# Designing a helical binder for ribosomal protein bS6

A tryptophan lies on the β-sheet of bS6, a protein of the bacterial small ribosomal subunit. Beside it runs a strip of hydrophobic side chains, bordered by charged residues and a tyrosine-bearing loop. A 68-residue minibinder is modeled against this surface. All structures and effects on binding here are computed, and none has been tested experimentally.

Target sequence: MPLYEHVMIARQDLSNTQAEGLIEHFGTVLSDNGGKLVDHEYWGVKTMAYKINKNRKGHYAFLRSDAPAPAVHEMERLMRLHDDVMRVLTIKVDEHAELPSVQMQKREERGDRRERR

Starting binder: QDEEKFKLLAEILLAVADDPDKLRKFKSGIKEFAKYAKKKKGKKLFEKVAKKRPDENLKDARKALKEQ

Backbone model:
Amino acid sequence: MPLYEHVMIARQDLSNTQAEGLIEHFGTVLSDNGGKLVDHEYWGVKTMAYKINKNRKGHYAFLRSDAPAPAVHEMERLMRLHDDVMRVLTIKVDEHAELPSVQMQKREERGDRRERR
Amino acid sequence: QDEEKFKLLAEILLAVADDPDKLRKFKSGIKEFAKYAKKKKGKKLFEKVAKKRPDENLKDARKALKEQ
């Protein structure tokens, strides 16, 4: 099945919890349309060089999907309509690069000092 | 279009330019950015975005551009 990577930028007025809730919401949209959100990482509030509706900052979220194109198109359509989502970028990829954060979280139980969190 | 996508890519790469783990995770963005940056127009757009963020670590973003 096709693989994609996405970056979603949400308006700065959201709490971190609300921004993370958007990730889960759109993961559900993928699942409802025959896809799967296979990984994600909330990147935090970042400053933008170009203002969007007078916003200078946004919540950045990184998403990885394993989904048919129609599922991704539906998610993007809903993201563009969502009042809290300012921008979305989608890139089709051949593979998802290994994520240190996900594997490091699973490995924290081993006591590695760099991977302890 | 392509310009809007490239500007968005530049914004994202600059936002995480000081975080090697996120840059490694988002290699697809670096590759996609390089496609546009090889064009003369794309390089000018990147420098435009980079000038708006003088206090960020632009070295890593420029390095990511060159590693294509």

The binder's first two helices cover target V7, W43, Y60, F62, L89 and I91. Helix 1 also reaches the target's M48–Y50 loop, as does helix 3. Each trial modifies the template, meaning the best design so far.

## Helices 1 and 2 on the sheet

In trial 1, predicted binding strength for K5R+V16I+K27R is higher than for the starting design. In helix 1, R5 keeps the lysine's contact with target L89 and adds a hydrogen bond to the T90 backbone, while I16 stays against target W43. R27, in helix 2, only grazes the target. The new hydrogen bond is a plausible cause, though it is not isolated. All three substitutions enter the template.

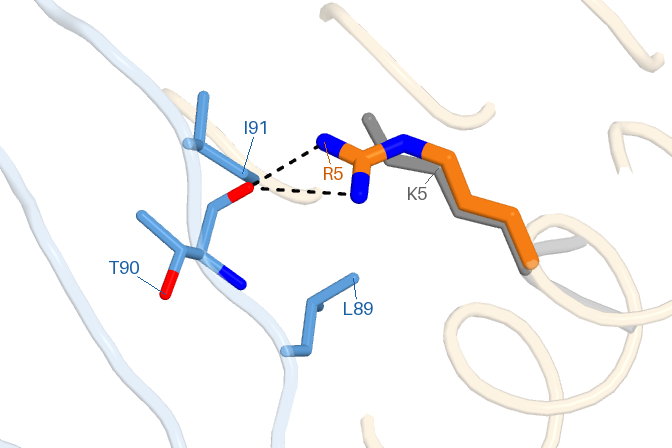
K5R beside target L89, T90 and I91, with the old side chain gray, the new one orange and the target's residues blue. Here and below, any dashes link polar atoms that lie close in one sampled model; the text goes by what most predictions agree on, which may be fewer bonds.

In trial 2, A15E+K25Q appears to leave the modeled binder worse at binding, and the template stands. In helix 1, E15 gains a hydrogen bond to the target's A49 backbone but loses the alanine's contact with K46. In helix 2, neutral Q25 trades salt bridges with target D39 and E41 for a hydrogen bond to E41, probably a poor exchange at this acidic edge.

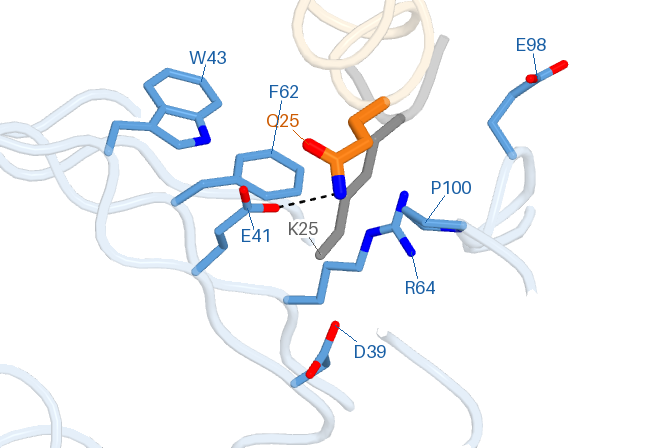
K25Q among target D39, E41, F62 and R64.

Under F6M+L9M, trial 3, the interface is expected to become stronger. Binder position 6 has no steady target contact either way. The longer, flexible M9 spans target L89 and I91, where leucine reached only L89, and binder F26 now meets L89 too. Fuller hydrophobic coverage may outweigh the contacts K25 loses with target D39 and R64. Both methionines are carried forward.

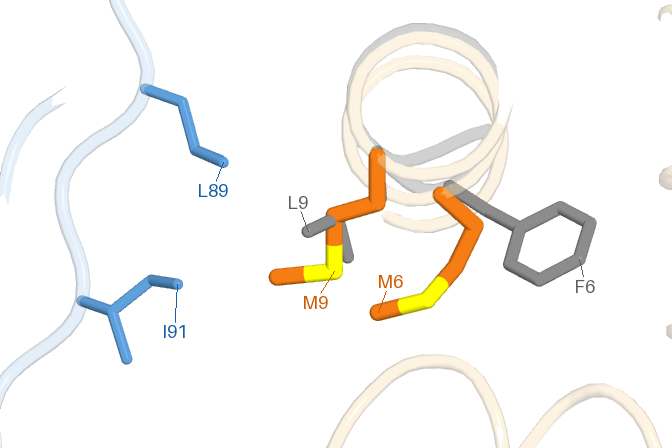
L9M and F6M, with target L89 and I91.

Predicted binding for K22T+K48R, trial 4, is about level with the template, which is retained. T22 in helix 2 still rests on target W43 but no longer reaches K46, and position 48 in helix 3 only brushes target Y50 as either lysine or arginine. Neither lysine seems essential.

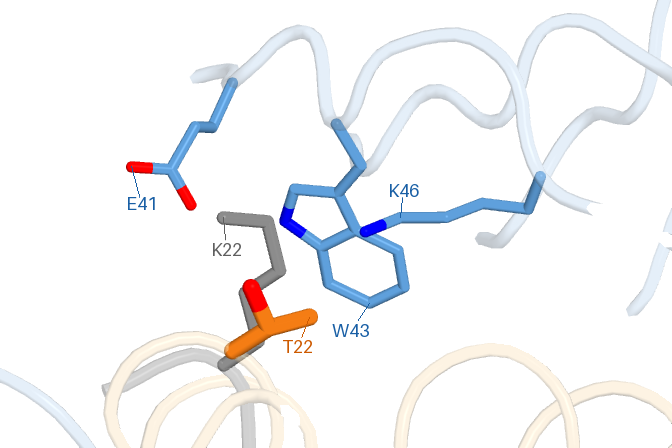
K22T near target E41, W43 and K46.

In trial 5, F26E+S28T appears to leave the binder far worse at binding, and the variant cannot be placed reliably on the target. In the template, F26 lies against target V7, W43, L89 and I91, while S28 hydrogen-bonds to target E5. Putting a carboxylate in that greasy patch is the likelier problem, although T28 may contribute. The pair is dropped.

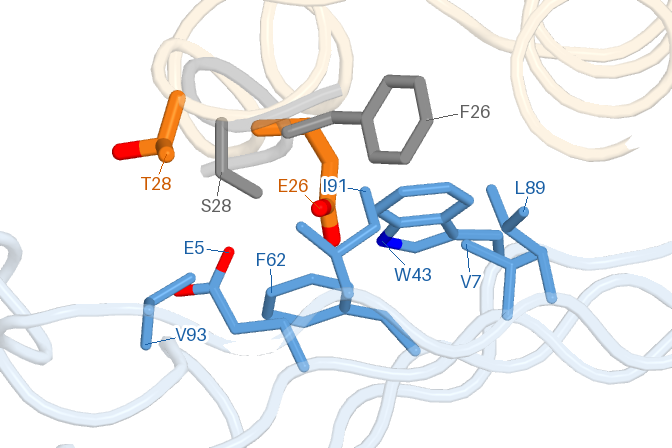
F26E and S28T laid onto the template's pose, near target E5, V7, W43, L89 and I91.

Under L8A+K25A, trial 6, the predicted interface becomes weaker, so neither is kept. Binder L8 had covered target R87 and L89, whereas alanine scarcely reaches R87. A25 still touches target F62 but cannot pair with E41. A new salt bridge from binder E11 to target R87 apparently does not make up for these losses.

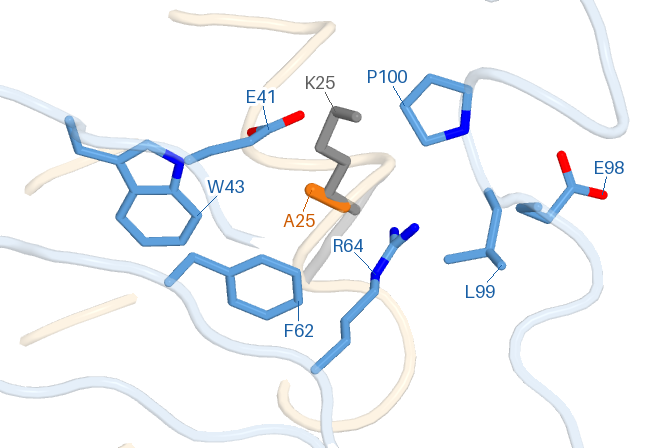
K25A near target E41, F62 and R64.

## The M48–Y50 loop and the adjoining strands

Computed binding for M9W+E11Q+I12L, trial 7, is far lower than for the template, which stays. W9 retains the methionine's partners, target L89 and I91. Q11 touches target Y50 but loses the glutamate's hydrogen bonds to the A49 and Y50 backbone. L12 keeps target V7 while exchanging L89 for Y60. Both loop anchoring and fit on the sheet may suffer, and their shares cannot be separated.

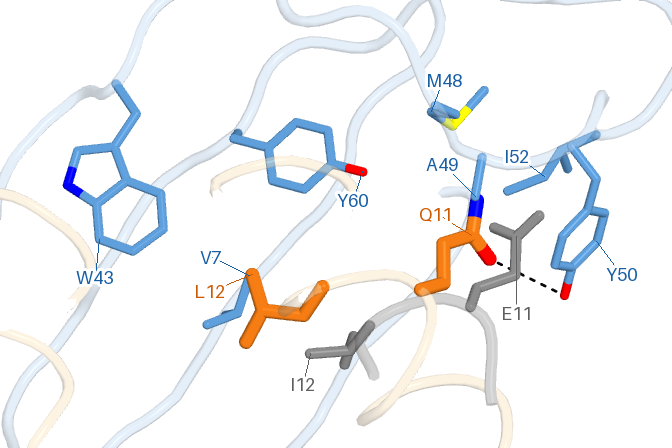
E11Q and I12L with target V7, A49, Y50 and Y60.

In trial 8, L8V+E11V appears to leave the modeled binder much worse at binding and is discarded. The shorter V8 touches target R87 but misses L89. V11 sits against target M48 and Y50, yet its side chain cannot accept hydrogen bonds from the loop backbone. The binder shifts on the target, consistent with helix 1 losing its hold.

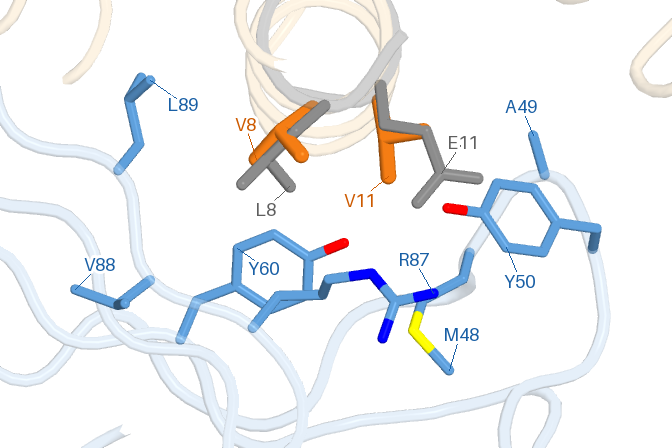
E11V and L8V with target M48, A49, Y50, R87 and L89.

Under K48M+R53E, trial 9, the interface is predicted to weaken, and the template is unchanged. R53, in the binder loop after helix 3, had hydrogen-bonded to the target's T47 backbone and touched A49. Glutamate cannot donate such a bond, and neither new residue makes steady target contact. Binder K7 and V49 also leave target Y50, suggesting a looser grip on the whole loop.

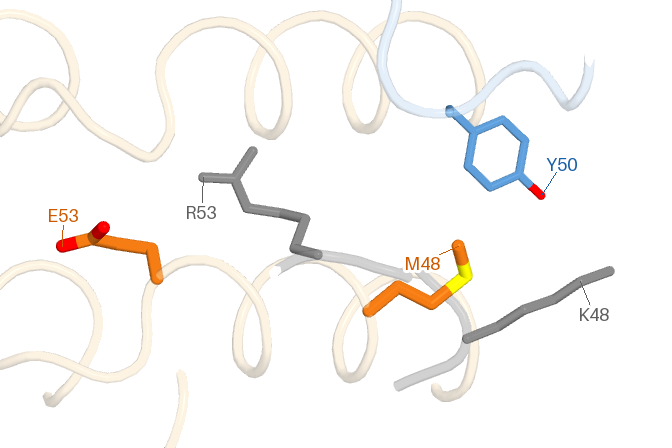
R53E and K48M with target Y50, the old binder laid onto the new pose.

Predicted binding for R5L+K7I+R27F, trial 10, falls far below the template's, and the set is rejected. L5 keeps target L89 but gives up the hydrogen bond to T90, and I7 loses the lysine's contact with target Y50. F27 finds target L99, while binder K25 and S28 lose their polar links to target E41 and E5. Hydrophobic groups seem poor replacements for long basic side chains at this rim.

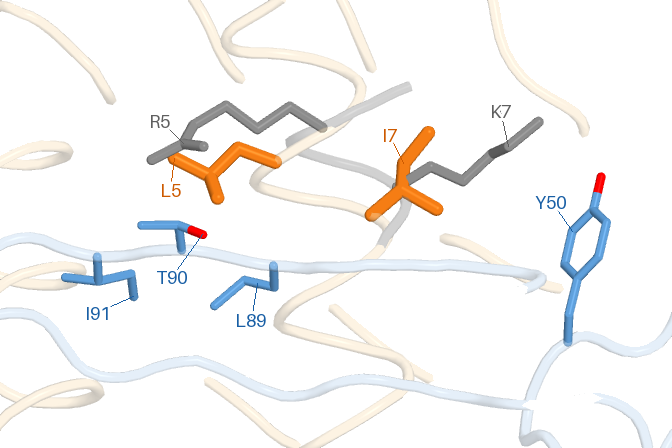
R5L and K7I with target Y50, L89 and T90.

## The binder's periphery and the L89 strand

In trial 11, D21S+L58Q appears to leave the modeled binder better at binding, and both join the template. Position 21 in helix 2 and position 58 in helix 4 make no steady target contact before or after. Binder K25 regains its salt bridge with target D39, perhaps helped by removal of a nearby negative charge, but direct contacts do not explain the gain.

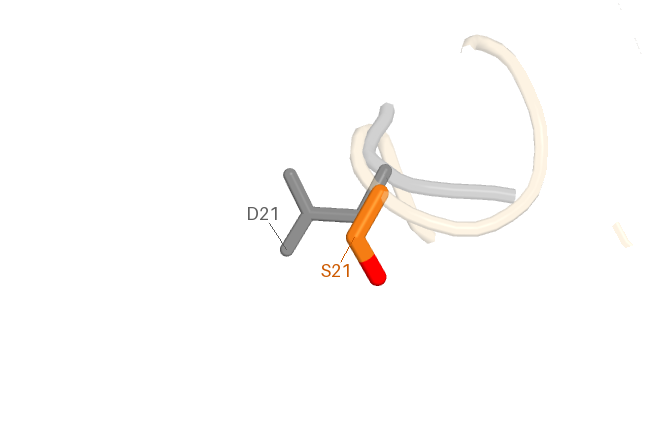
D21S, with no target residue close enough to be drawn.

Under L8E+G29I, trial 12, the interface is expected to become weaker, and neither is adopted. E8 forms a salt bridge with target R87, and I29 in helix 2 settles against target I91, which glycine hardly reached. However, binder positions 8 and 26 both lose target L89. As with alanine and valine at position 8, uncovering that leucine may be the cost.

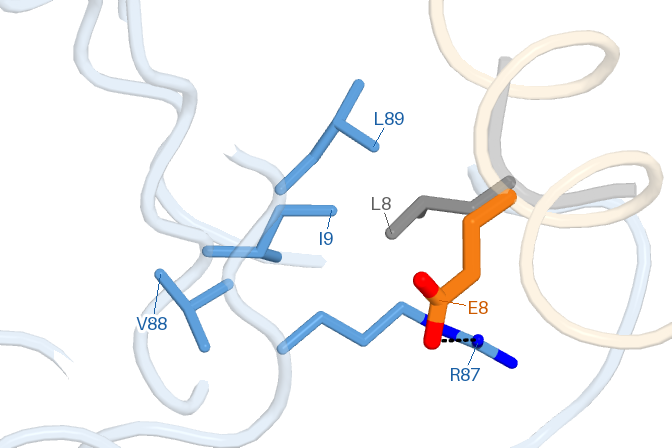
L8E beside target R87 and L89.

## The V7 patch and its flanks

Computed binding for I12M+V49W, trial 13, is much lower than for the template, which is kept. M12 preserves contact with target V7 and L89 and adds target I9, so its contacts show no obvious defect. In helix 3, W49 loses the valine's contact with target Y50, and binder K52 leaves target A49. The bulky indole may unseat this helix, though methionine could also fit the sheet less well.

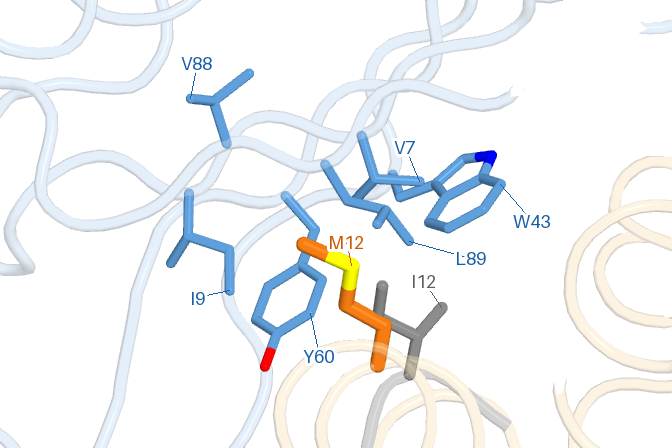
I12M among target V7, I9, Y60 and L89.

In trial 14, I12E+K25Q appears to leave the binder far worse at binding, with no dependable bound structure, and is set aside. E12 would put a charge where isoleucine covers target V7 and L89, and Q25 would forfeit the salt bridges to target D39 and E41. K25Q was part of a smaller loss in trial 2, which casts more suspicion on E12.

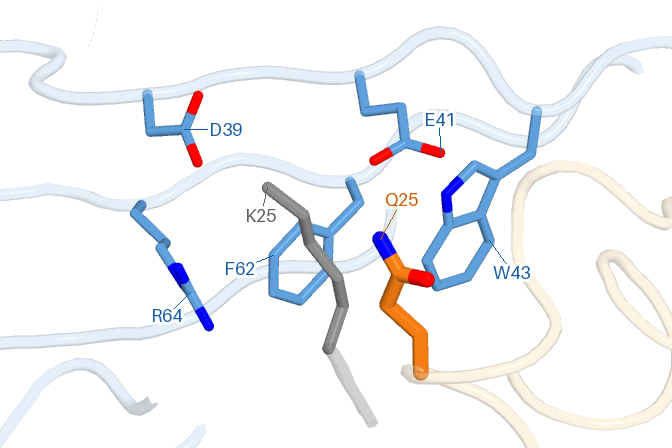
K25Q laid onto the template's pose, near target D39, E41, F62 and R64.

Under E11N+A15V, trial 15, the predicted interface is neither clearly stronger nor weaker, so the template remains. N11 keeps a hydrogen bond to the target's A49 backbone and adds one to Y60. V15 holds target K46 and Y60 and also reaches M48. Unlike glutamine or valine at position 11, asparagine preserves a backbone anchor, which may be why this pair is tolerated.

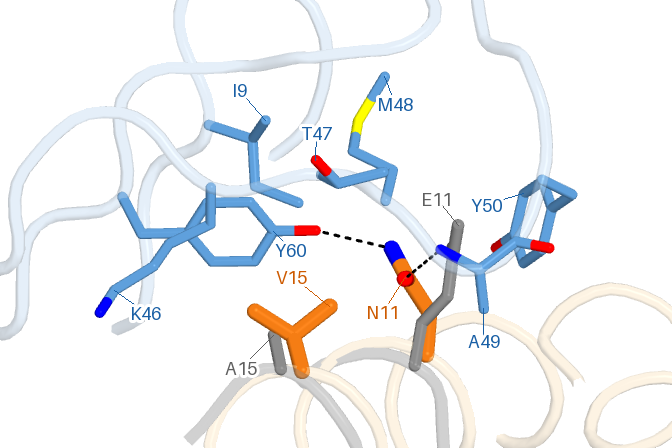
E11N and A15V with target K46, M48, A49, Y50 and Y60.

Predicted binding for K48M+K52F, trial 16, is far lower than for the template, and the pair is not kept. Binder K52 had lain along target A49 and Y50. Neither F52 nor binder M48 makes steady target contact, and binder V49 loses target Y50 as well. A flexible lysine apparently suits this loop better than a rigid ring, although K48M occurs in the trial 9 loss too and may share responsibility.

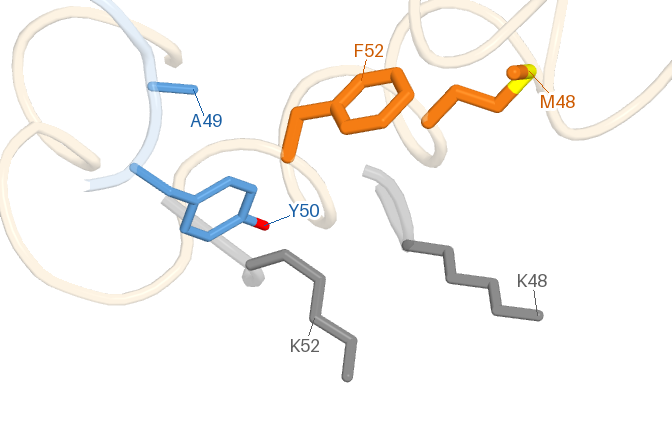
K52F and K48M with target A49 and Y50, the old binder laid onto the new pose.

In trial 17, I12R+S28D appears to leave the binder much worse at binding, without a reliable placement on the target, and is rejected. R12 would bury a charge against target V7 and L89. D28 would bring an acid up to target E5, serine's hydrogen-bond partner. Either could be disruptive.

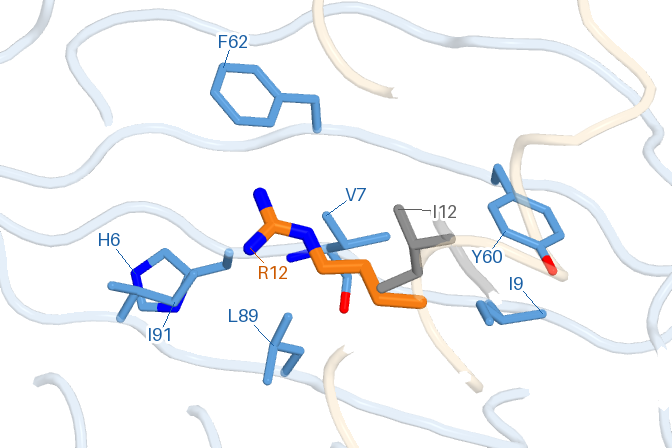
I12R laid onto the template's pose, near target V7, I9, Y60 and L89.

## What the target wants from a binder

The best design is the template from trial 11, carrying K5R+F6M+L9M+V16I+D21S+K27R+L58Q. It has a confidently modeled interface and is predicted to bind far better than the starting design.

Final binder: QDEERMKLMAEILLAIADDPSKLRKFRSGIKEFAKYAKKKKGKKLFEKVAKKRPDENQKDARKALKEQ

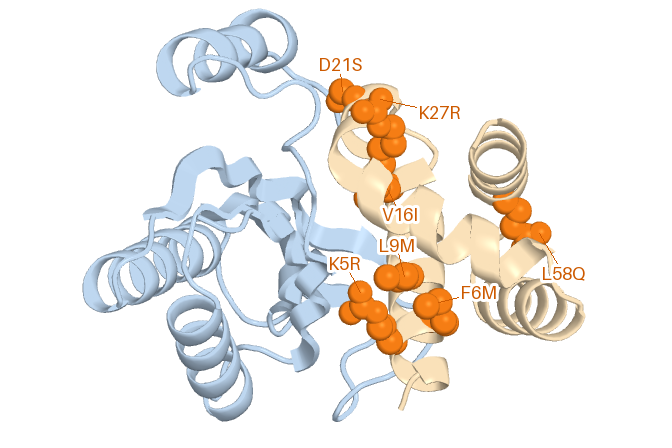
The final complex, with the target pale blue, the binder pale orange and side chains that differ from the start as orange spheres.

Every trial combines substitutions, so preferences at single positions are inferences. The predictions favor a hydrophobic center, with binder L8, M9, I12 and F26 converging on target L89 and extending to V7 and I91. They favor leucine over shorter or acidic residues at position 8, and isoleucine at 12. Beside this center, binder I16 covers target W43, and alanine or valine at 15 fits against target K46 and Y60.

At the rim, the predictions favor specific polar partners: binder R5 for the target's T90 backbone, K25 for D39 and E41, and S28 for E5. On the target's loop, they favor glutamate, or possibly asparagine, at binder position 11 to bond with the A49 backbone, R53 for the T47 backbone, and K7, V49 and K52 around Y50.

The predictions argue against charges at binder positions 12 and 26, bulky aromatics at 49 and 52, and trading the rim's hydrogen bonds and salt bridges for hydrophobic contact.